Stepwise mutation of a nanobody against a Nocardia nova protein

The target was a transglycosylase SLT domain-containing protein from Nocardia nova.

Target sequence: MVGIVTYLALAGGSMAHAAEGGTDWNGTKSQNHSWMKVSRAELATKTVDRACDELDLGDQCNNLVPLIVNEKSNHPNANGYWAENYFSPWRTRSGTW

Starting nanobody, numbered sequentially along the chain: QVQLVESGGGLVQAGGSLRLSCAASGLTSGLFLMGWFRQAPGKEREFVAAIFRSGTAFYADSVKGRFTISRDNSKNTQYLQMNSLKPEDTAVYYCAAQRRSYVYGGALSQYWGQGTQVTVSS

A model of the two together, with the target as the first chain:
């Protein structure tokens, strides 16, 4: 399941972008999937580990956090970062916006 | 570096059982996920099962109910119990693992074993 993050502009302050994430455990598909995305603004106030913990993604944070950290390191001025992990095939994706 | 060594493959009659083992050595701190893939001749490598350090396990639909993955974190070893084996389970089985490093903001590494042959005769 891919969530859609609504981007809100707030008067008089920095724009904030809530972290979002989830898992998609599908008994009829061999492809199980976890994902998260988090804005640079949110990461100004918390670590990627904390952002992932707040999404209650459990063990999936071990897959997702390193991917987000890597994107932030490579693209520090991006507006935000996303990551996905799949078990079948065993593969990861990540990027920015 | 992490090295993965599989054992336990062999020849077995349909309906039989085998237990595969995969021992990890080297820089094994941070091995949060271990698993098995298999490849039959002429086919692409396919996912079989995986298990997190927590014990949470996942299976391909084709093996659910017949295969059980487990791990012994103190030995950095994972096991695949294969029951009710069918000829279509014939393949080279590869151990796989993922390691998370926290150096320089974290890094994800993936490792593969050399494979062990499983042959199921009718």
């Amino acid at each position: 399941m891919v969530g859609i993050v609504t981007y809100l502009a707030l008067a008089g302050g920095s724009m904030a972008h809530a972290a979002e994430g989830g898992t998609d455990w599908n008994g009829t598909k061999s492809q199980n999937h976890s994902w998260m995305k988090v804005s640079r603004a949110e990461l100004a106030t918390k670590t990627v580990d904390r952002a992932c913990d707040e999404l209650d993604l459990g063990d999936q944070c071990n897959n997702l956090v390193p991917l987000i950290v890597n994107e932030k390191s490579n693209h520090p001025n991006a507006n935000g970062y996303w990551a996905e992990n799949y078990f079948s095939p065993w593969r990861t994706r990540s990027g920015t916006w | 570096q992490v090295q993965l060594v599989e054992s336990g493959g062999g020849l077995v009659q349909a309906g039989g059982s085998l237990r595969l083992s995969c021992a990890a050595s080297g820089l094994t701190s941070g091995l949060f996920l271990m698993g098995w893939f298999r490849q039959a001749p002429g086919k692409e490598r396919e996912f079989v099962a995986a298990i997190f350090r927590s014990g949470t396990a996942f299976y391909a639909d084709s093996v659910k109910g017949r295969f059980t993955i487990s791990r012994d974190n103190s030995k950095n070893t994972q096991y695949l119990q294969m029951n009710s084996l069918k000829p279509e389970d014939t393949a080279v089985y590869y151990c796989a693992a993922q390691r998370r490093s926290y150096v320089y903001g974290g890094a994800l590494s993936q490792y593969w074993g050399q494979g062990t042959q499983v042959t199921v005769s009718s």

All structures and outcomes below were predicted by computer, and none was confirmed by experiment.

Step 1. F52S and R100Y were made in the starting nanobody, the initial template. Phe52 in CDR2 had rested against target Asp59 and Phe87. Arg100 in CDR3 had formed a salt bridge with target Asp49, hydrogen-bonded to Asn62 and touched Val65 and Pro66. With both mutations applied, binding was predicted to weaken, and the template was kept. The variant could not be placed reliably on the target. Losing either the ring at 52 or the charge at 100 could have been responsible.

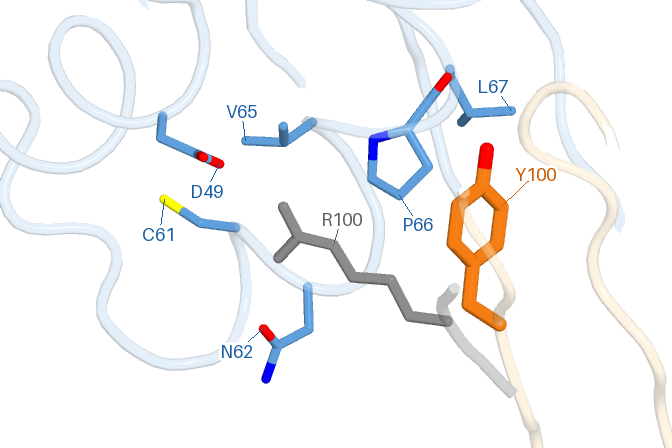
R100Y near target Asp49, Asn62, Val65 and Pro66, with the old side chain gray, the new one orange and target residues blue. Throughout, dashed lines are the polar contacts of just the one model drawn; the text counts only contacts that most of the models share.

Step 2. S54Y and T56I changed CDR2, where Ser54 had hydrogen-bonded to target Asp59 and Thr56 had grazed it. The variant was classed as lowering predicted affinity and was dropped. Its position on the target was uncertain. Two small polar residues had become bulkier and more hydrophobic, probably a poor match for a carboxylate.

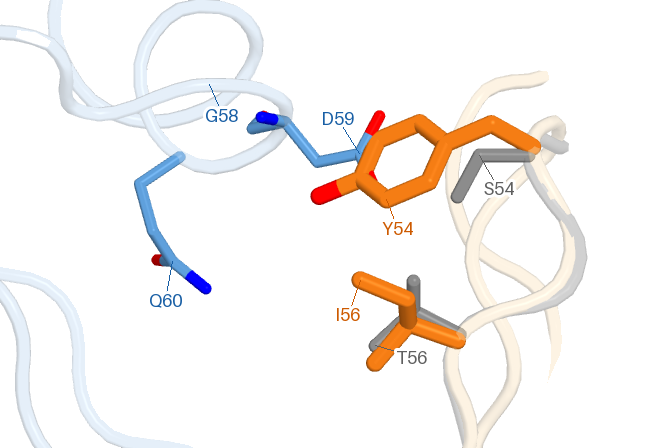
S54Y and T56I laid onto the template's pose, near target Gly58, Asp59 and Gln60.

Step 3. A96F enlarged a CDR3 alanine that had sat against target Trp90. With this mutation, the nanobody was expected to bind more loosely, so Ala96 stayed. No dependable complex emerged. Aromatic rings can stack, but there may have been room for little more than a methyl group here.

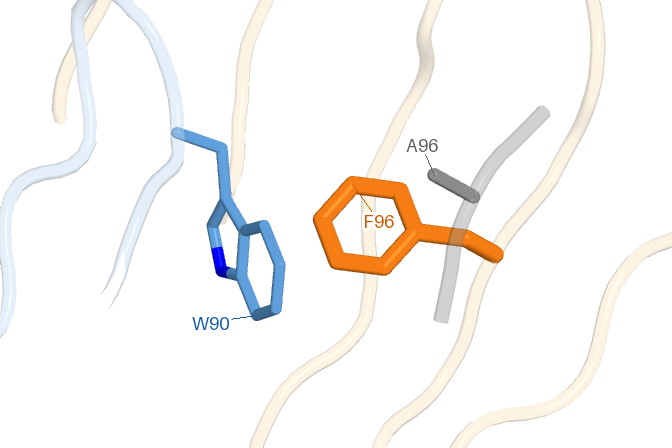
A96F beside target Trp90.

Step 4. S54R replaced the serine bonded to target Asp59, while G105E replaced a CDR3 glycine that had brushed target Val69. The pair weakened the modelled interaction and was discarded. No binding mode was well supported. Arginine could in principle pair with aspartate, but it may have been too long for this spot, or glutamate may have suited the nonpolar valine badly.

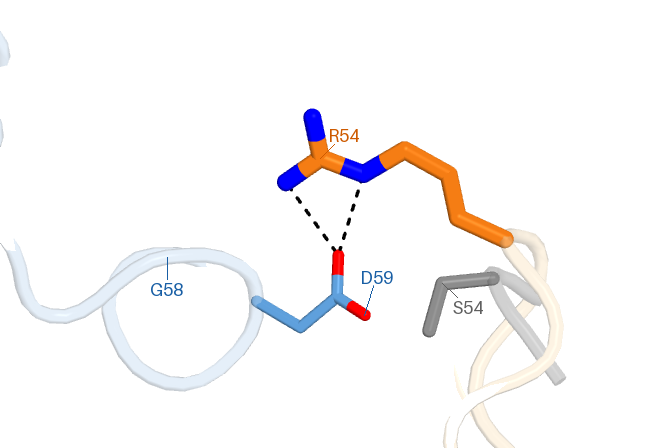
S54R near target Gly58 and Asp59.

Step 5. S54D and G105A altered the same two neighbors of target Asp59 and Val69. This variant was rated affinity-lowering in the prediction, and the template stood. The pose was again uncertain. Asp54 might have repelled the target's aspartate, although even alanine could have disturbed a loop that relied on glycine's flexibility.

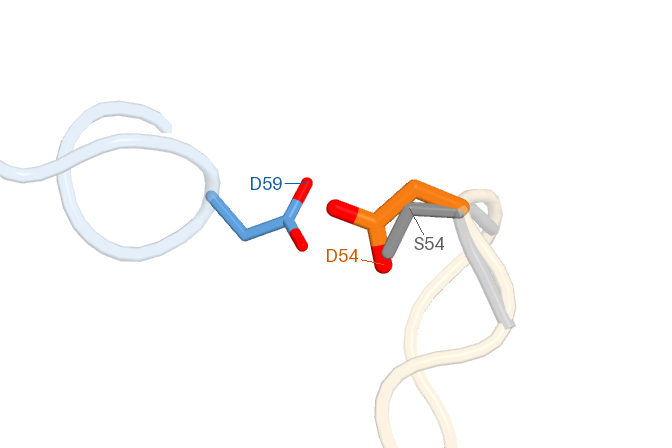
S54D laid onto the template's pose, beside target Asp59.

Step 6. S54L was combined with F58I in CDR2. Ser54 had bonded to target Asp59, and Phe58 had lain against target Trp25 and Phe87. The resulting nanobody was predicted to hold the target more loosely and was set aside. It had no trustworthy placement. Leucine could not supply serine's hydrogen bond, and isoleucine lacked a flat aromatic face, so either might have mattered.

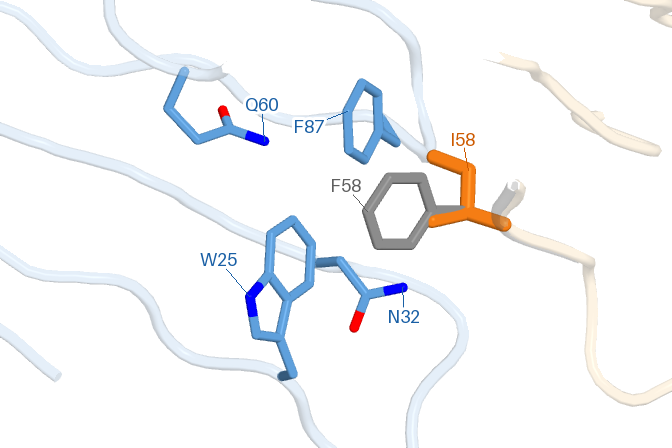
F58I laid onto the template's pose, near target Trp25, Asn32 and Phe87.

Step 7. A96P put proline in place of the alanine touching target Trp90. When it was applied, the computed interaction weakened, and Ala96 was retained. The complex could not be modelled with confidence. Proline removes a backbone NH and restricts the chain. Together with step 3, this suggested a snug site that tolerated little change in shape.

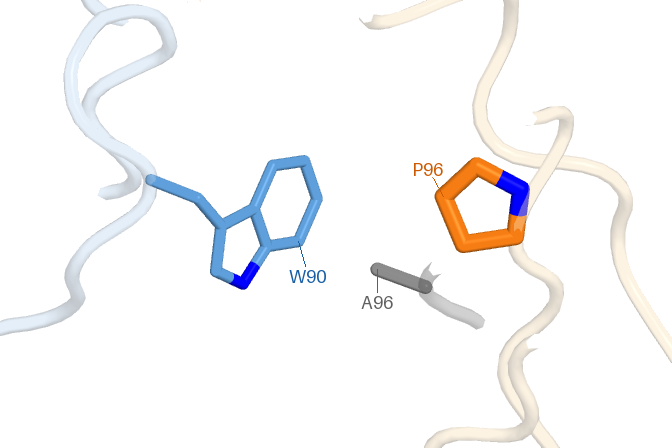
A96P beside target Trp90.

Step 8. F32Q changed a CDR1 residue that had leaned on target Asn62 and Asn63, and G106V changed a CDR3 glycine that had skimmed target Pro66 and Val69. The variant was classed as reducing predicted affinity and went no further. With no reliable pose, loss of the ring's broad surface could not be distinguished from crowding by the valine.

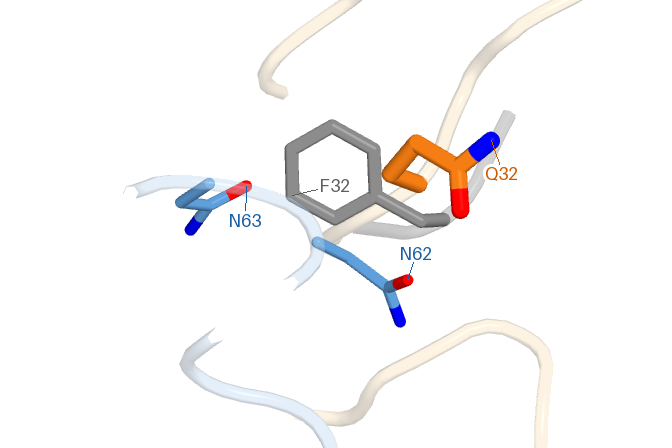
F32Q near target Asn62 and Asn63.

Step 9. F52Y added a hydroxyl to the CDR2 ring lying against target Asp59 and Phe87. The nanobody was then predicted to bind more tightly, and this variant became the template. Tyr52 kept both contacts and gained hydrogen bonds to target Gln60 and Asn63, while the nanobody's Thr56 now bonded to Asp59. Tyrosine probably suited this site because its ring preserved the packing while its tip reached nearby amides.

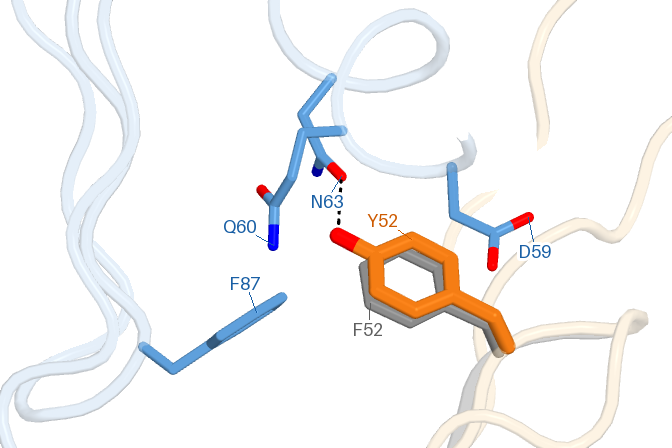
F52Y among target Asp59, Gln60, Asn63 and Phe87.

Step 10. F58Y and Q98R came next. In the current template, Phe58 had touched target Trp25, Asn32 and Phe87, while Gln98 in CDR3 had bonded to target Asn63 and rested on Trp90. With both applied, binding was expected to strengthen, and both were carried forward. Tyr58 retained only the Trp25 contact, whereas Arg98 kept its predecessor's contacts and added a hydrogen bond to target Asn85. The nanobody's Ala50, Leu108 and Trp112 also gained contacts with target Phe87, Leu67 and Trp90, respectively. Arginine's reach and multiple hydrogen-bond donors offered a plausible explanation, but neither mutation was tested alone.

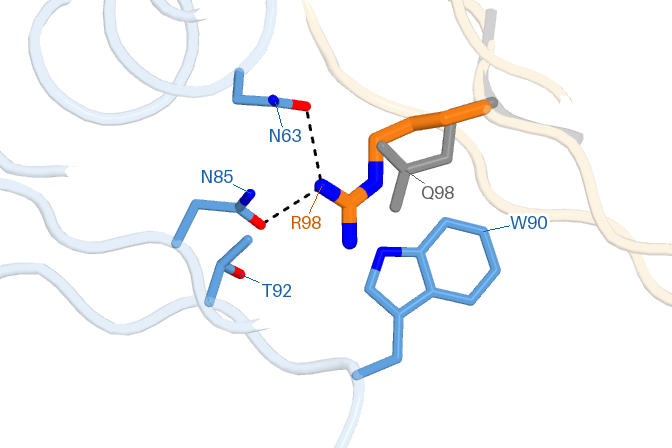
Q98R near target Asn63, Asn85 and Trp90.

Step 11. Y58F reverted the tyrosine touching target Trp25, and L108I reshaped a CDR3 leucine that had met target Asn63, Pro66 and Leu67. The variant was rated strongly affinity-lowering in the model and was rejected. Phe58 touched Trp25 and regained Phe87, but Ile108 lost Leu67, and the nanobody's Ala50 lost Phe87. Isoleucine branches closer to the backbone and may have fitted the target helix less well, though the missing hydroxyl at 58 could also have contributed.

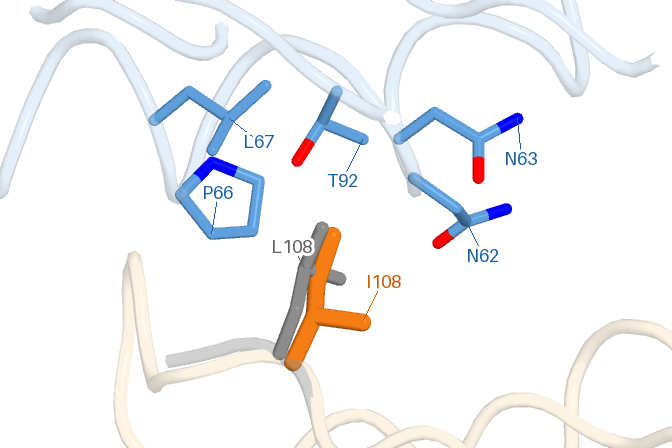
L108I near target Asn63, Pro66 and Leu67.

Step 12. F32N replaced the CDR1 ring resting on target Asn62 and Asn63. With it, the nanobody was predicted to bind more loosely, so Phe32 remained. The new asparagine touched and hydrogen-bonded to target Asn62 but lost Asn63, and the nanobody's Gln110 gained a bond to target Trp90. Two new hydrogen bonds apparently did not make up for the ring's wider coverage.

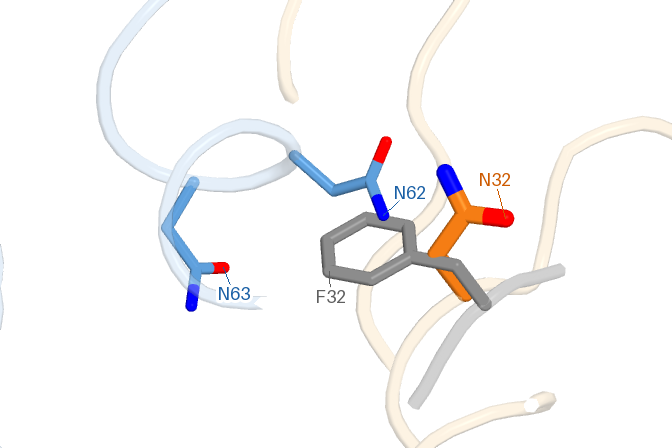
F32N near target Asn62 and Asn63.

Step 13. A50K lengthened a CDR2 residue that had nestled against target Phe87. Once it was applied, predicted binding weakened sharply, and the template was unchanged. No credible pose was obtained. A long, charged lysine probably could not be accommodated where a methyl group had met the aromatic ring.

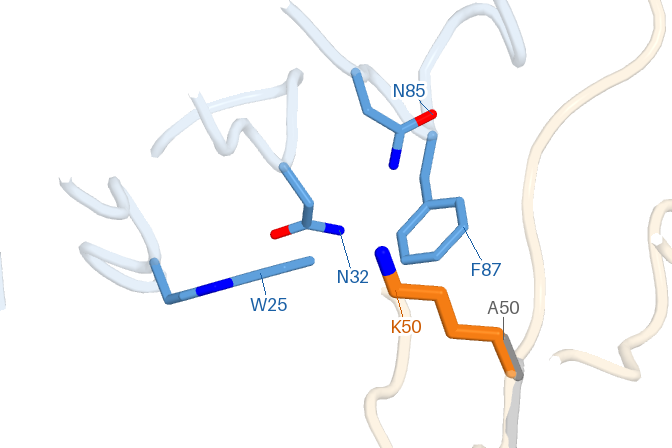
A50K laid onto the template's pose, near target Trp25, Asn32, Asn85 and Phe87.

Step 14. F32N and L108I were combined, replacing the phenylalanine on target Asn62 and Asn63 and the leucine on target Asn63, Pro66 and Leu67. The variant was classed as greatly lowering predicted affinity and was dropped. Its placement was unreliable. Because F32N alone had cost less, L108I appeared to add harm, consistent with step 11 and a preference for leucine's shape.

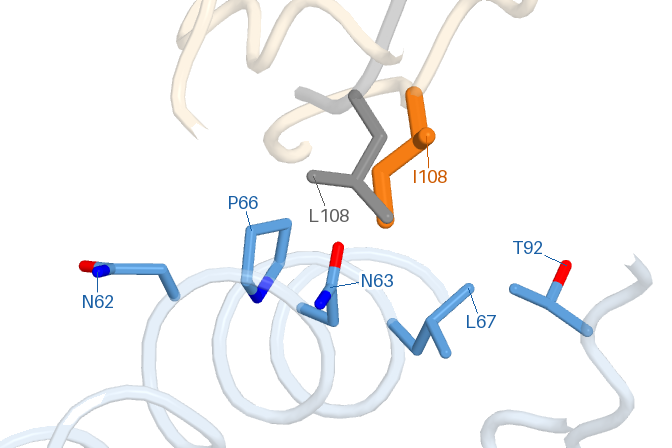
L108I beside target Asn62, Asn63, Pro66 and Leu67.

Step 15. T56R replaced the CDR2 threonine hydrogen-bonded to target Asp59, and Q110D replaced a CDR3 glutamine lying against target Trp90. The nanobody was now expected to bind more tightly, and the pair entered the template. Arg56 formed a salt bridge with Asp59, Asp110 kept the Trp90 contact and added a hydrogen bond to it, and Tyr52 settled against target Gln60. Opposite charges and an acceptor for the indole NH both made chemical sense, but their contributions could not be separated.

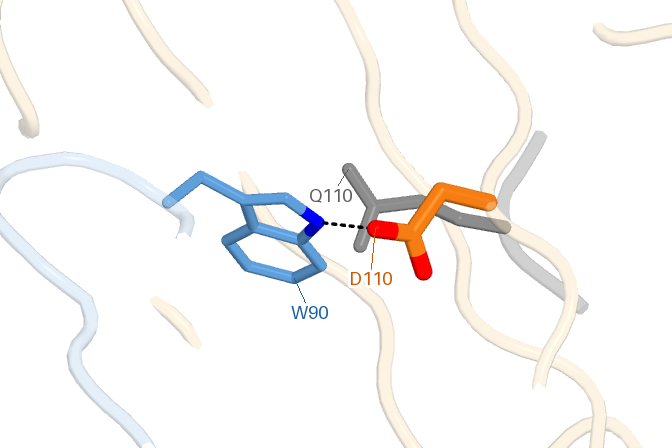
Q110D beside target Trp90.

Step 16. F32W enlarged the ring on target Asn62 and Asn63, while Y58D replaced a tyrosine that by now rested on target Phe87. With both applied, the modelled interaction became much weaker, and neither was kept. Trp32 held the same partners, Asp58 touched target Trp25 instead of Phe87, and the nanobody's Tyr52 lost its bond to Asn63. A small charged residue probably suited this aromatic patch poorly, although the larger Trp32 might also have shifted the fit.

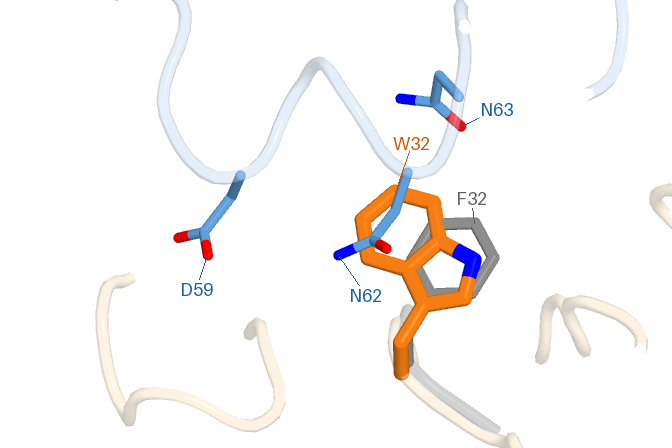
F32W near target Asp59, Asn62 and Asn63.

Step 17. Y52H changed the tyrosine that had touched target Asp59, Gln60 and Phe87 and bonded to Gln60 and Asn63. The variant was rated affinity-lowering in the prediction, so Tyr52 stayed. His52 kept the Asp59 contact and the Gln60 bond but lost the rest. Its smaller ring seemed unable to span the site as tyrosine had.

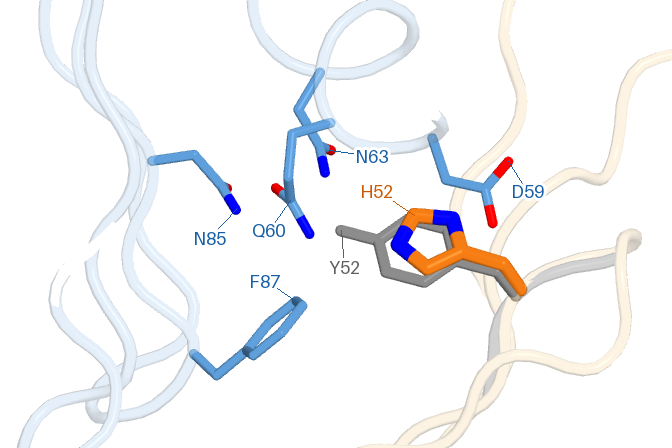
Y52H among target Asp59, Gln60, Asn63 and Phe87.

The best design was the template from step 15, carrying F52Y, T56R, F58Y, Q98R and Q110D. Its interface was modelled with confidence, and it was predicted to bind far better than the starting nanobody.

Final sequence: QVQLVESGGGLVQAGGSLRLSCAASGLTSGLFLMGWFRQAPGKEREFVAAIYRSGRAYYADSVKGRFTISRDNSKNTQYLQMNSLKPEDTAVYYCAARRRSYVYGGALSDYWGQGTQVTVSS

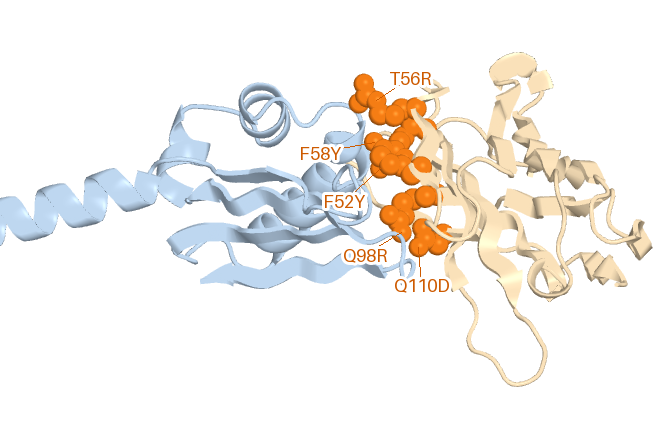
The final complex, with the target pale blue, the nanobody pale orange and side chains that differ from the start shown as orange spheres.

Overall, the predictions favored a binder that enclosed target Phe87 and Trp90 with hydrophobic side chains. The nanobody's Leu33, Phe37, Phe47, Tyr58 and Trp112 provided much of that surface, with small alanines fitting at 50 and 96. Along the target's helical stretch from Asn62 to Leu67, the preferred binder residues were phenylalanine at 32 and leucine at 108.

The favored polar contacts came from Tyr52 to target Gln60 and Asn63, Arg98 to Asn63 and Asn85, and Asp110 to Trp90. The target's acidic residues were matched by Ser54 and Arg56 at Asp59, and by Arg100 at Asp49. Among the adopted mutations, only F52Y was shown to help on its own.

The predictions argued against larger or constraining residues at binder positions 50 and 96, smaller side chains at 32 and 52, and isoleucine at 108. Replacing Ser54, Arg100, Gly105 or Gly106, or removing the ring at 58, also looked unfavorable, although those mutations were only tried in pairs.